# Tuning a minibinder against a stress-response A/B barrel protein

The target is a stress-response A/B barrel domain-containing protein from Actinomycetes.

Target sequence: MSDDEGTSMSGVTHVVLVQWQDGVDRSAEADALSQEHLPRIEGVRSVVSGPSVSTEGLEAEFDWMLVVRFRDRAALAGYLPHPEHRPVADFIGAGNERVVVFDVDEHVDDDVDEDVDEDSRAGTGTPGS

Starting binder: GEEEEAAELAALGLTEEQAEEQIEVFKIIIRAIRRRVRFLKKQGGDPDELQLLKAIMKAIRRFFRRRNPRMAEFEENFSDEAIDRFFQ

Computed backbone of the complex, before any changes:
């Protein structure tokens, strides 16, 4: 009971933010590909995507966001190399200026735990979707 | 009332359940970012990562606010100014 490894029901939220190259808005195609392909992948619970226009102008600007919820960490690991993920990943890879990706464990105690925070590191060097 | 809110949700293609799910997702993401910020501050804080997390938090707020009228309930506690204060 106190062993958290005994519960394999911890969901994961995968967040992708994209800035498109050359100011060319690719969000409609990214939405279409995401909504067509990603729900087919085993362990995907939901797919929400759309434009994410920043009003700040001078900081990291993002044009589009994708939020995918997974049953567990194993589902996320299977999603990344999955053939249905490929058209989405290829489209984003071809059109992005910048991509930020991070993952969040949904089943987390309110207490701050350094182990939980270690895999939440956000950065511009880890593209994905 | 409830009828006006249901009409707003339907115009956006949302059911009541979908709107509540999005709020739950929003809260999960924001809680995780706040936890990361607190962790980074304890480690001496990388200013570039903190600035990026701040931008991400604002982007997430705008993303969900645009798509879910129930996000208006969180405007006071999640304005750009409130986010800025959290990162100070």
């Amino acid at each position: 009971m106190s062993d958290d490894e005994g519960t394999s029901m911890s969901g994961v939220t995968h967040v992708v933010l994209v800035q498109w190259q050359d100011g060319v808005d690719r969000s409609a195609e990214a939405d279409a590909l995401s909504q067509e392909h990603l729900p087919r992948i085993e362990g995907v619970r939901s797919v929400v995507s759309g434009p994410s226009v920043s009003t700040e102008g001078l900081e990291a600007e993002f044009d589009w966001m994708l939020v995918v919820r997974f049953r567990d960490r194993a589902a996320l690991a299977g999603y990344l190399p999955h053939p249905e993920h490929r058209p989405v990943a290829d489209f984003i890879g071809a059109g992005n200026e910048r991509v930020v990706v991070f993952d969040v464990d949904e089943h987390v105690d309110d207490d701050v735990d350094e182990d939980v925070d270690e895999d939440s590191r956000a950065g511009t060097g880890t593209p994905g979707s | 009332g409830e009828e006006e809110e249901a009409a707003e949700l339907a115009a956006l293609g949302l059911t009541e359940e979908q709107a509540e799910e999005q709020i739950e997702v929003f809260k999960i993401i924001i809680r995780a970012i706040r936890r990361r910020v607190r962790f980074l501050k304890k480690q001496g804080g990388d200013p570039d990562e903190l600035q990026l997390l701040k931008a991400i938090m604002k982007a997430i707020r705008r993303f969900f606010r645009r798509r879910n009228p129930r996000m208006a309930e969180f405007e006071e506690n999640f304005s750009d100014e409130a986010i800025d204060r959290f990162f100070q």

All structures and binding outcomes here are computer predictions, with nothing measured in the lab.

## Glu8→Ala

With Glu8→Ala, predicted binding is weaker. Glu8 sits in the binder's first helix and has no lasting contact with the target, yet the alanine design cannot be placed on the target with confidence. The contacts don't explain why, and the starting binder remains the parent sequence.

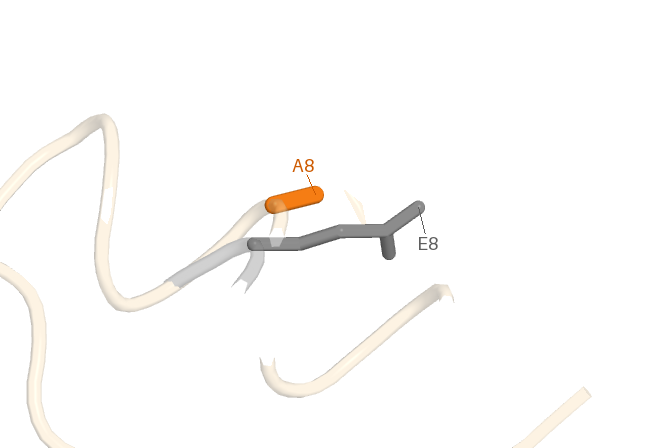
Glu8→Ala overlaid on the parent's pose, with the old side chain gray and the new one orange; target residues, blue in these close-ups, are too far away to appear. These views use one predicted model apiece and draw its polar contacts as dashes; only those that persist from model to model count as bonds in the text.

## Ala32→Phe

Ala32→Phe is expected to help. In the binder's second helix, alanine touches the target's Val104, while phenylalanine reaches Phe102 on the same strand as well. An aromatic ring is a plausible match for these nonpolar residues. The binder also shifts, and its Asp80 no longer sits near the like charge of the target's Glu56, so the gain may not come from the ring's contacts alone. This design becomes the parent sequence.

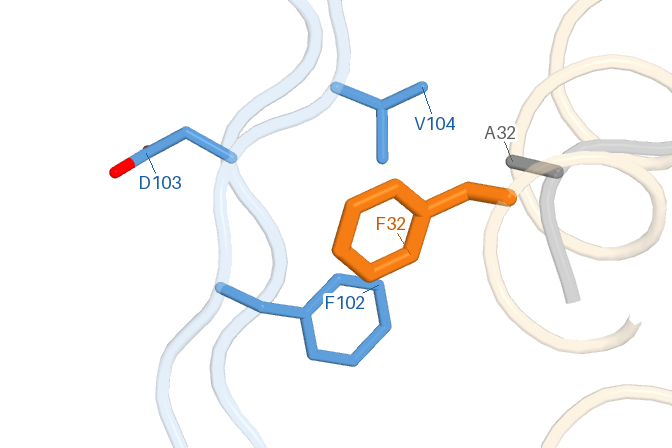
Ala32→Phe beside the target's Phe102, Asp103 and Val104.

## Ile60→Thr

Predicted binding is stronger with Ile60→Thr, and the mutation is kept. This position in the binder's third helix rests against the target's Met65 both before and after. Threonine has isoleucine's branched shape but is smaller and more polar. The site may prefer less bulk, though the unchanged contact leaves that open.

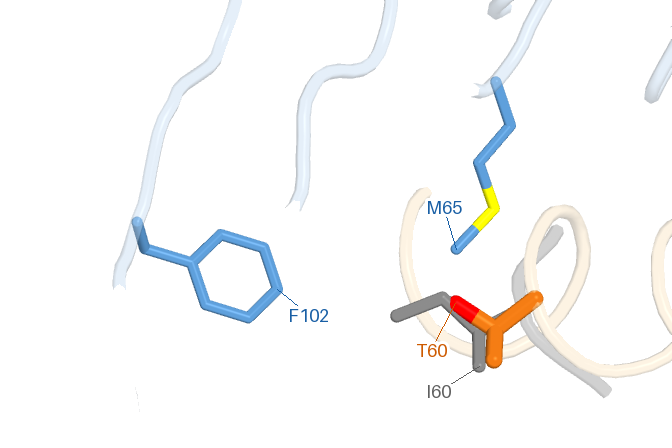
Ile60→Thr with the target's Met65 and Phe102.

## Ile28→Pro/Lys42→Met

Ile28→Pro/Lys42→Met is expected to hurt badly. Both positions are in the binder's second helix, where Ile28 lies against the target's Val104 and Glu106 and Lys42 only brushes Glu118. The new design has no reliable placement on the target. Proline is the likelier cause, since it lacks the backbone NH needed for a helical hydrogen bond, but the two mutations are not tested apart. Neither is kept.

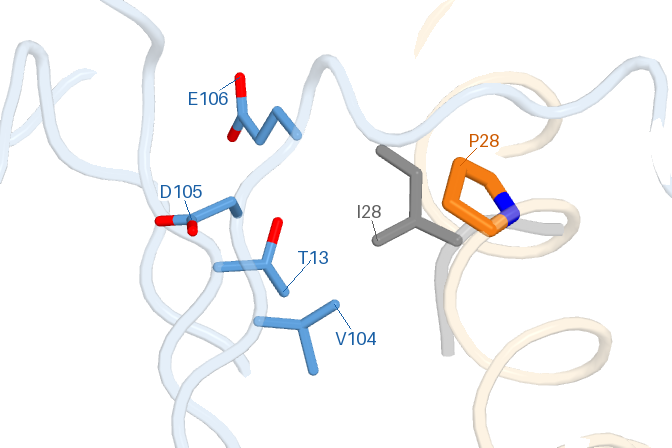
Ile28→Pro overlaid on the parent's pose, near the target's Thr13, Val104, Asp105 and Glu106.

## Val25→Lys

Val25→Lys makes predicted binding much weaker. The binder's Val25, also in the second helix, leans on the target's Arg69, and with lysine there no trustworthy complex emerges. A positive charge beside that arginine would probably be repelled, and could compete with it for the binder's Glu21, its salt-bridge partner. The parent sequence keeps valine.

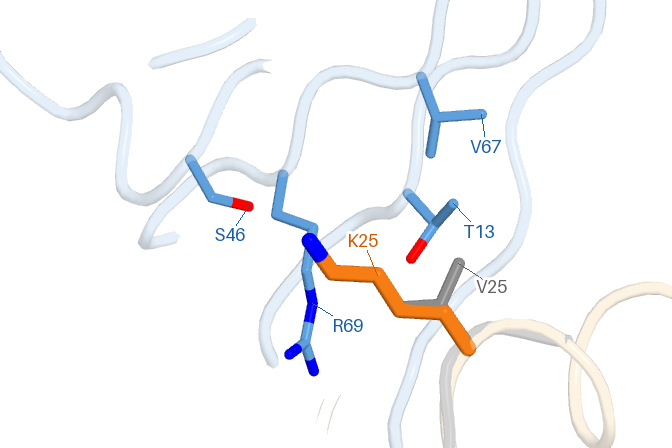
Val25→Lys overlaid on the parent's pose, with the target's Thr13, Ser46, Val67 and Arg69.

## Arg38→Glu/Arg67→Asn

Predicted binding falls sharply with Arg38→Glu/Arg67→Asn. In the parent, the binder's Arg38 grazes the target's Glu118, and Arg67, in the third helix, skims the strand from Val48 to Pro51. Neither replacement holds a contact. The binder moves, and its Phe63 loses the target's Val67.

Removing two positive charges and adding a negative one may be costly against such an acidic target, though the loss can't be assigned to either mutation. Both arginines stay.

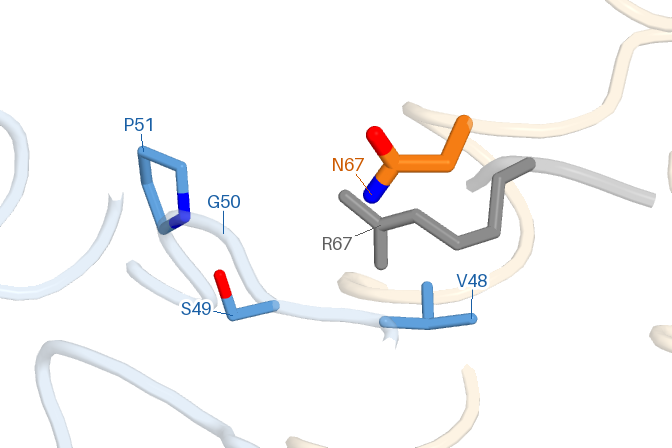
Arg67→Asn next to the target's Val48, Ser49, Gly50 and Pro51.

## Phe64→Leu

Phe64→Leu is expected to hurt a great deal. The binder's Phe64, in the third helix, makes only glancing contact with the target's Val67, and leucine loses even that. The effect spreads: binder Ile29 parts from target Thr13, and binder Phe63 from target Val67. The ring may therefore serve as a support that positions other interface residues. Phenylalanine is retained.

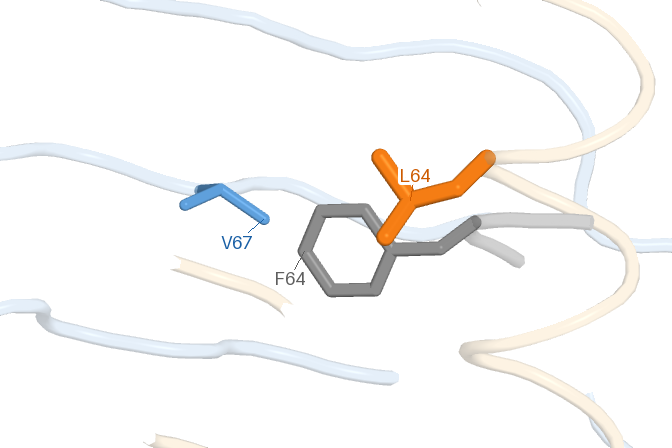
Phe64→Leu and the target's Val67.

## Ala59→Arg

For Ala59→Arg, predicted binding is weaker. Alanine, in the binder's third helix, sits against the target's Phe62. Arginine instead lies along Ser54 and hydrogen-bonds to the backbone of Phe62. That bond apparently doesn't repay the loss of nonpolar packing, or the cost of confining a long, charged side chain. The parent sequence is unchanged.

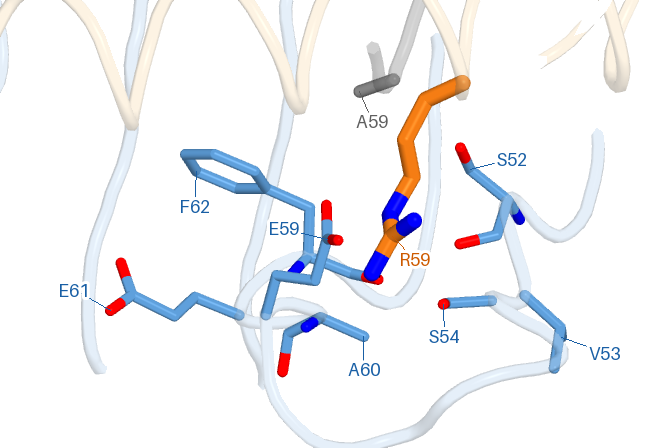
Ala59→Arg among target residues including Ser54, Glu61 and Phe62.

## Ile28→Leu

Ile28→Leu strengthens predicted binding and joins the parent sequence. Leucine meets the same target residues as isoleucine, Val104 and Glu106, while the binder's Ile29 loses touch with the target's Thr13, so the contacts offer no clear explanation. Leucine generally favors a helix more than isoleucine does, and may steady the second helix while keeping this position nonpolar.

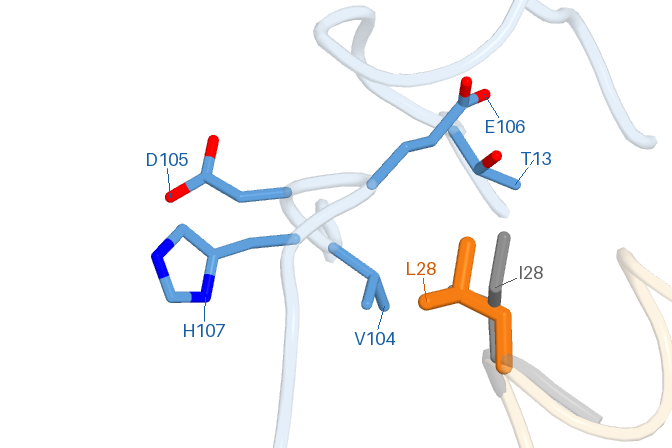
Ile28→Leu, with the old binder overlaid on the new pose, near target residues including Val104 and Glu106.

## Glu21→Tyr

Predicted binding is far weaker after Glu21→Tyr. The binder's Glu21, in the second helix, forms a salt bridge with the target's Arg69. Tyrosine is bulky and uncharged, so it cannot make that bridge, and the design finds no dependable docking position. The charge pair probably helps locate this part of the helix. The mutation is dropped.

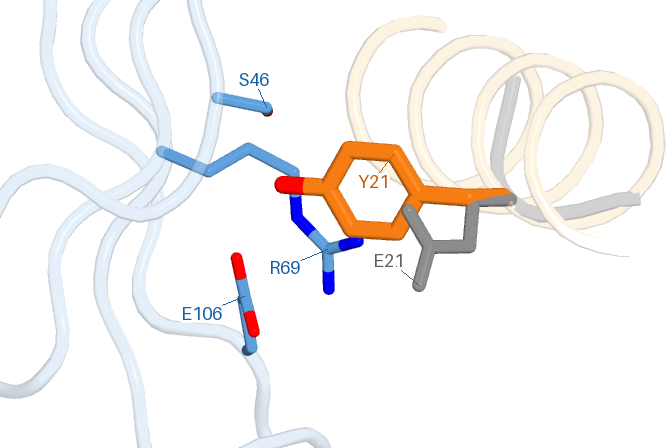
Glu21→Tyr overlaid on the parent's pose, with the target's Ser46, Arg69 and Glu106.

## Val25→Ile/Phe74→Tyr

Val25→Ile/Phe74→Tyr is expected to hurt substantially. Isoleucine keeps valine's contact with the target's Arg69. In the binder's fourth helix, Phe74 has no regular target partner, whereas tyrosine brushes Gly125 and Pro127 near the target's C-terminus. The binder repositions, with its Arg67 trading the target's Gly50 for Val48. These modest changes don't account for so large a drop, and either mutation could be responsible. Both are discarded.

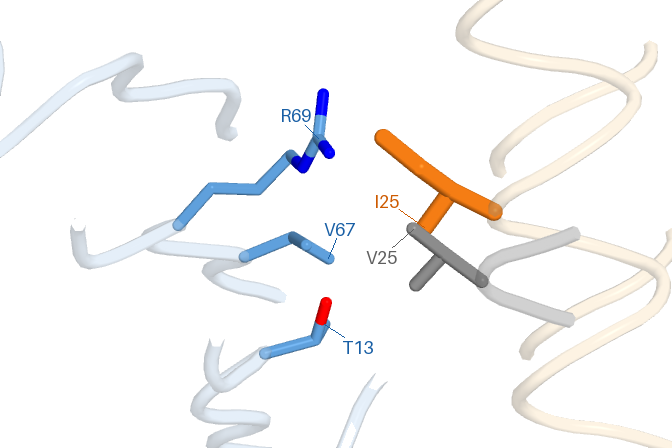
Val25→Ile with the target's Thr13, Val67 and Arg69.

## Phe32→Ala

The reversion Phe32→Ala leaves predicted binding about the same. Alanine keeps the target's Val104 and gives up Phe102. As the binder resettles, its Ile56 reaches the target's Val100 and its Lys58 forms a salt bridge with the target's Glu59, which may compensate. The ring's earlier benefit thus seems to depend on the surrounding sequence. With nothing gained, the parent keeps Phe32.

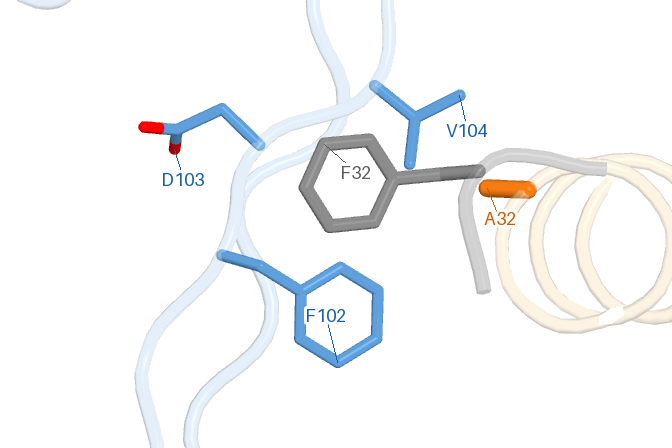
Phe32→Ala beside the target's Phe102, Asp103 and Val104.

## Val25→Thr/Asp46→Ser

Val25→Thr/Asp46→Ser is expected to help, and both mutations are carried forward. Where valine presses on the target's Arg69, threonine lightly touches Thr13, Val67 and Arg69. Its small, neutral, polar side chain may suit this partly polar patch. Binder position 46 lies in a loop and has no persistent target contact as either residue, though serine removes a negative charge from a binder facing an acidic partner. The benefit could come from either change.

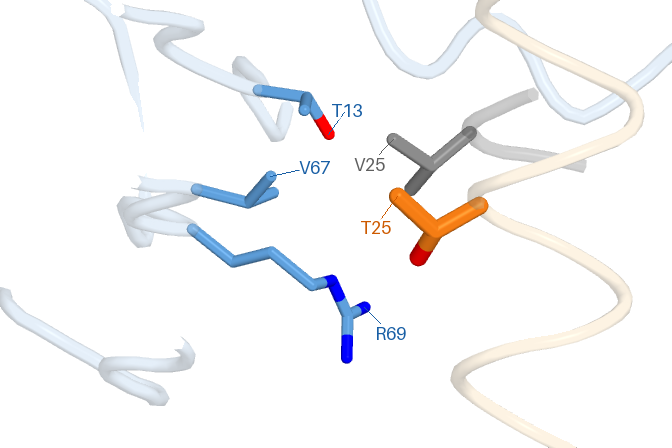
Val25→Thr near the target's Thr13, Val67 and Arg69.

## Ala59→Ile

Ala59→Ile makes little difference to predicted binding. Isoleucine keeps the target's Phe62 and adds Leu17. The binder shifts, bringing its Phe64 against target Val67 and letting its Arg67 hydrogen-bond to the backbone of target Pro51. In exchange, binder residues Leu28, Leu52 and Arg62 lose the target's Val104, Val100 and Ser54, respectively.

The gains and losses seem to cancel. Set beside the arginine design, this suggests the site accepts extra bulk more readily when it is nonpolar. Alanine stays.

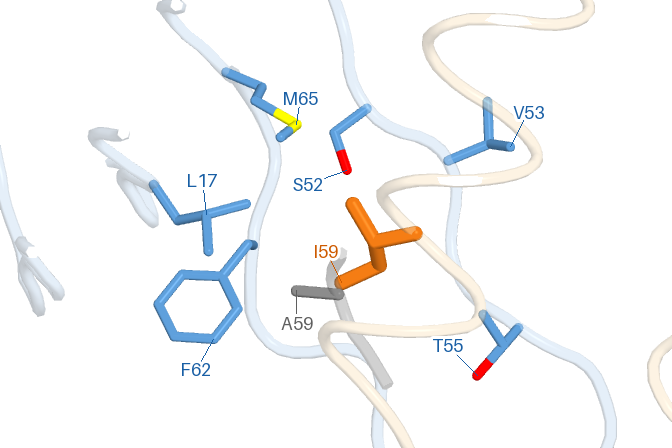
Ala59→Ile among target residues including Leu17, Phe62 and Met65.

## Thr25→Gln

With Thr25→Gln, predicted binding holds roughly steady. Glutamine replaces threonine's light contacts with firmer packing against the target's Arg69, and the binder's Arg35 gains a salt bridge to the target's Asp109. Since a long neutral side chain is tolerated here, lysine's problem was probably its charge more than its length. The parent sequence retains threonine.

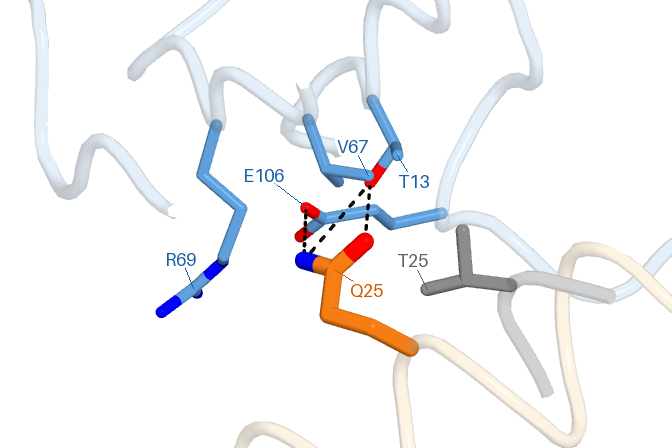
Thr25→Gln with the target's Thr13, Val67, Arg69 and Glu106.

## Leu40→Ala/Arg61→Phe

Predicted binding is stronger with Leu40→Ala/Arg61→Phe, which becomes the parent sequence. Neither position, in the binder's second and third helices respectively, holds a target contact before or after. The binder does adjust its seat: its Ile29 regains the target's Thr13, and its Leu52 leaves Val100. The effect is presumably indirect, perhaps through the way the helices fit together, and can't be credited to one mutation.

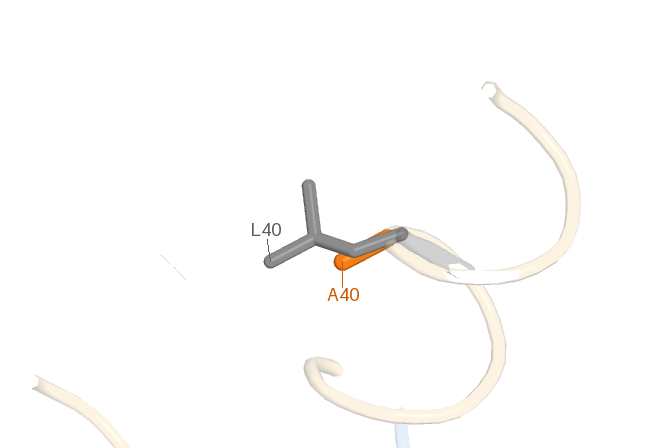
Leu40→Ala, with no target residue near enough to be shown.

## Arg34→Trp/Thr60→Phe

Arg34→Trp/Thr60→Phe weakens predicted binding severely. Binder position 34, in the second helix, has no stable target contact either way. At position 60, phenylalanine keeps the target's Met65 and adds Val15 and Phe102, but the binder is displaced. Its Ala55 and Ala59 lose target Phe62, its Ile56 loses target Leu17, and its Asp80 returns to the vicinity of the like-charged target Glu56.

The ring may wedge the third helix away from its usual partners, which would fit the earlier gain from a smaller residue here. The tryptophan could contribute too, and neither mutation is kept.

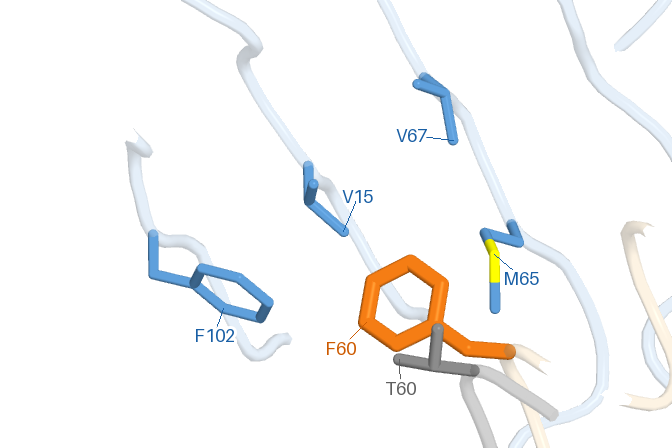
Thr60→Phe with the target's Val15, Met65, Val67 and Phe102.

## Phe78→Tyr

Phe78→Tyr has essentially no effect on predicted binding. This residue in the binder's fourth helix makes no sustained target contact with or without the hydroxyl, which probably explains the tolerance, although the binder moves somewhat. The parent sequence stands.

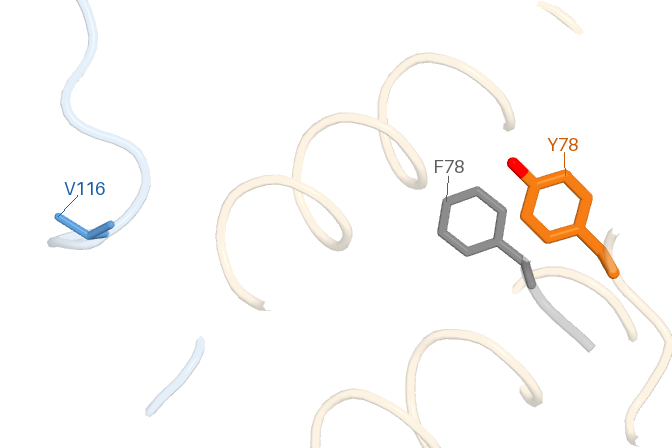
Phe78→Tyr and the target's Val116.

## Glu21→Asp

Predicted binding is about level after Glu21→Asp. The shorter acid preserves the salt bridge to the target's Arg69. The binder shifts, with its Leu28 losing target Val104 and its Arg67 moving from target Gly50 to Val48. Together with the tyrosine result, this suggests that charge matters more than exact reach at position 21. Glutamate is kept.

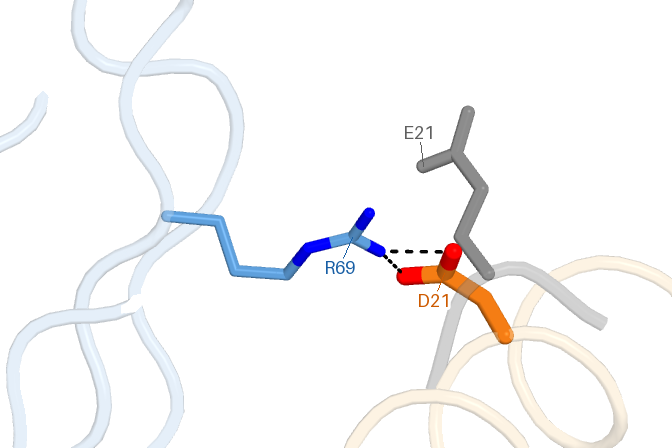
Glu21→Asp and the target's Arg69.

## The resulting binder

The best design overall is the one produced by Leu40→Ala/Arg61→Phe. Relative to the start, it carries Val25→Thr/Ile28→Leu/Ala32→Phe/Leu40→Ala/Asp46→Ser/Ile60→Thr/Arg61→Phe. Its predicted binding is far stronger, and its interface is modelled with confidence.

Final binder: GEEEEAAELAALGLTEEQAEEQIETFKLIIRFIRRRVRFAKKQGGSPDELQLLKAIMKATFRFFRRRNPRMAEFEENFSDEAIDRFFQ

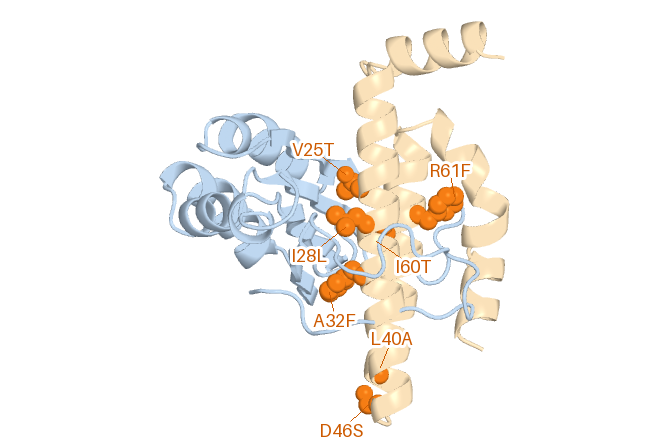
The final complex, with the target pale blue, the binder pale orange and the side chains that differ from the start as orange spheres.

## What this target wants from a binder

The predictions favor two helices laying mostly nonpolar side chains across the target's strands and adjoining loops. On the binder's second helix, Leu28 meets target Val104 and Glu106, Ile29 covers Thr13, Val15 and Phe102, and Phe32 spans Phe102 and Val104. Leucine is preferred at 28, while the ring at 32 can be dispensable.

On the binder's third helix, Leu52, Ala55 and Ala59 gather around target Phe62, Ile56 meets Leu17 and Phe102, and Phe63 spreads over Val48 to Gly50, Ser52, Met65 and Val67. Of these, only position 59 is varied, and it takes a nonpolar residue, alanine or isoleucine. Position 60 does best with a small threonine against target Met65, and position 64 favors phenylalanine despite little direct contact.

Around this core, the predictions favor an acid at binder position 21 to pair with target Arg69, and a neutral residue such as threonine or glutamine at 25. Binder arginines line the edges: Arg31 rests on target Val108, Arg35 and Arg38 form salt bridges with Glu114, and Arg62, Arg66 and Arg67 follow the stretch from Gly50 to Ser54.

The changes to avoid are a positive charge at binder position 25 or 59, tyrosine in place of the acid at 21, leucine at 64 and, for unclear reasons, alanine at 8. Paired mutations also caution, less decisively, against proline at 28, a large ring at 60, replacing Arg38 and Arg67, and combining Ile25 with Tyr74. Extra contacts at one position are no guarantee of stronger predicted binding, particularly when the rest of the helix loses its partners.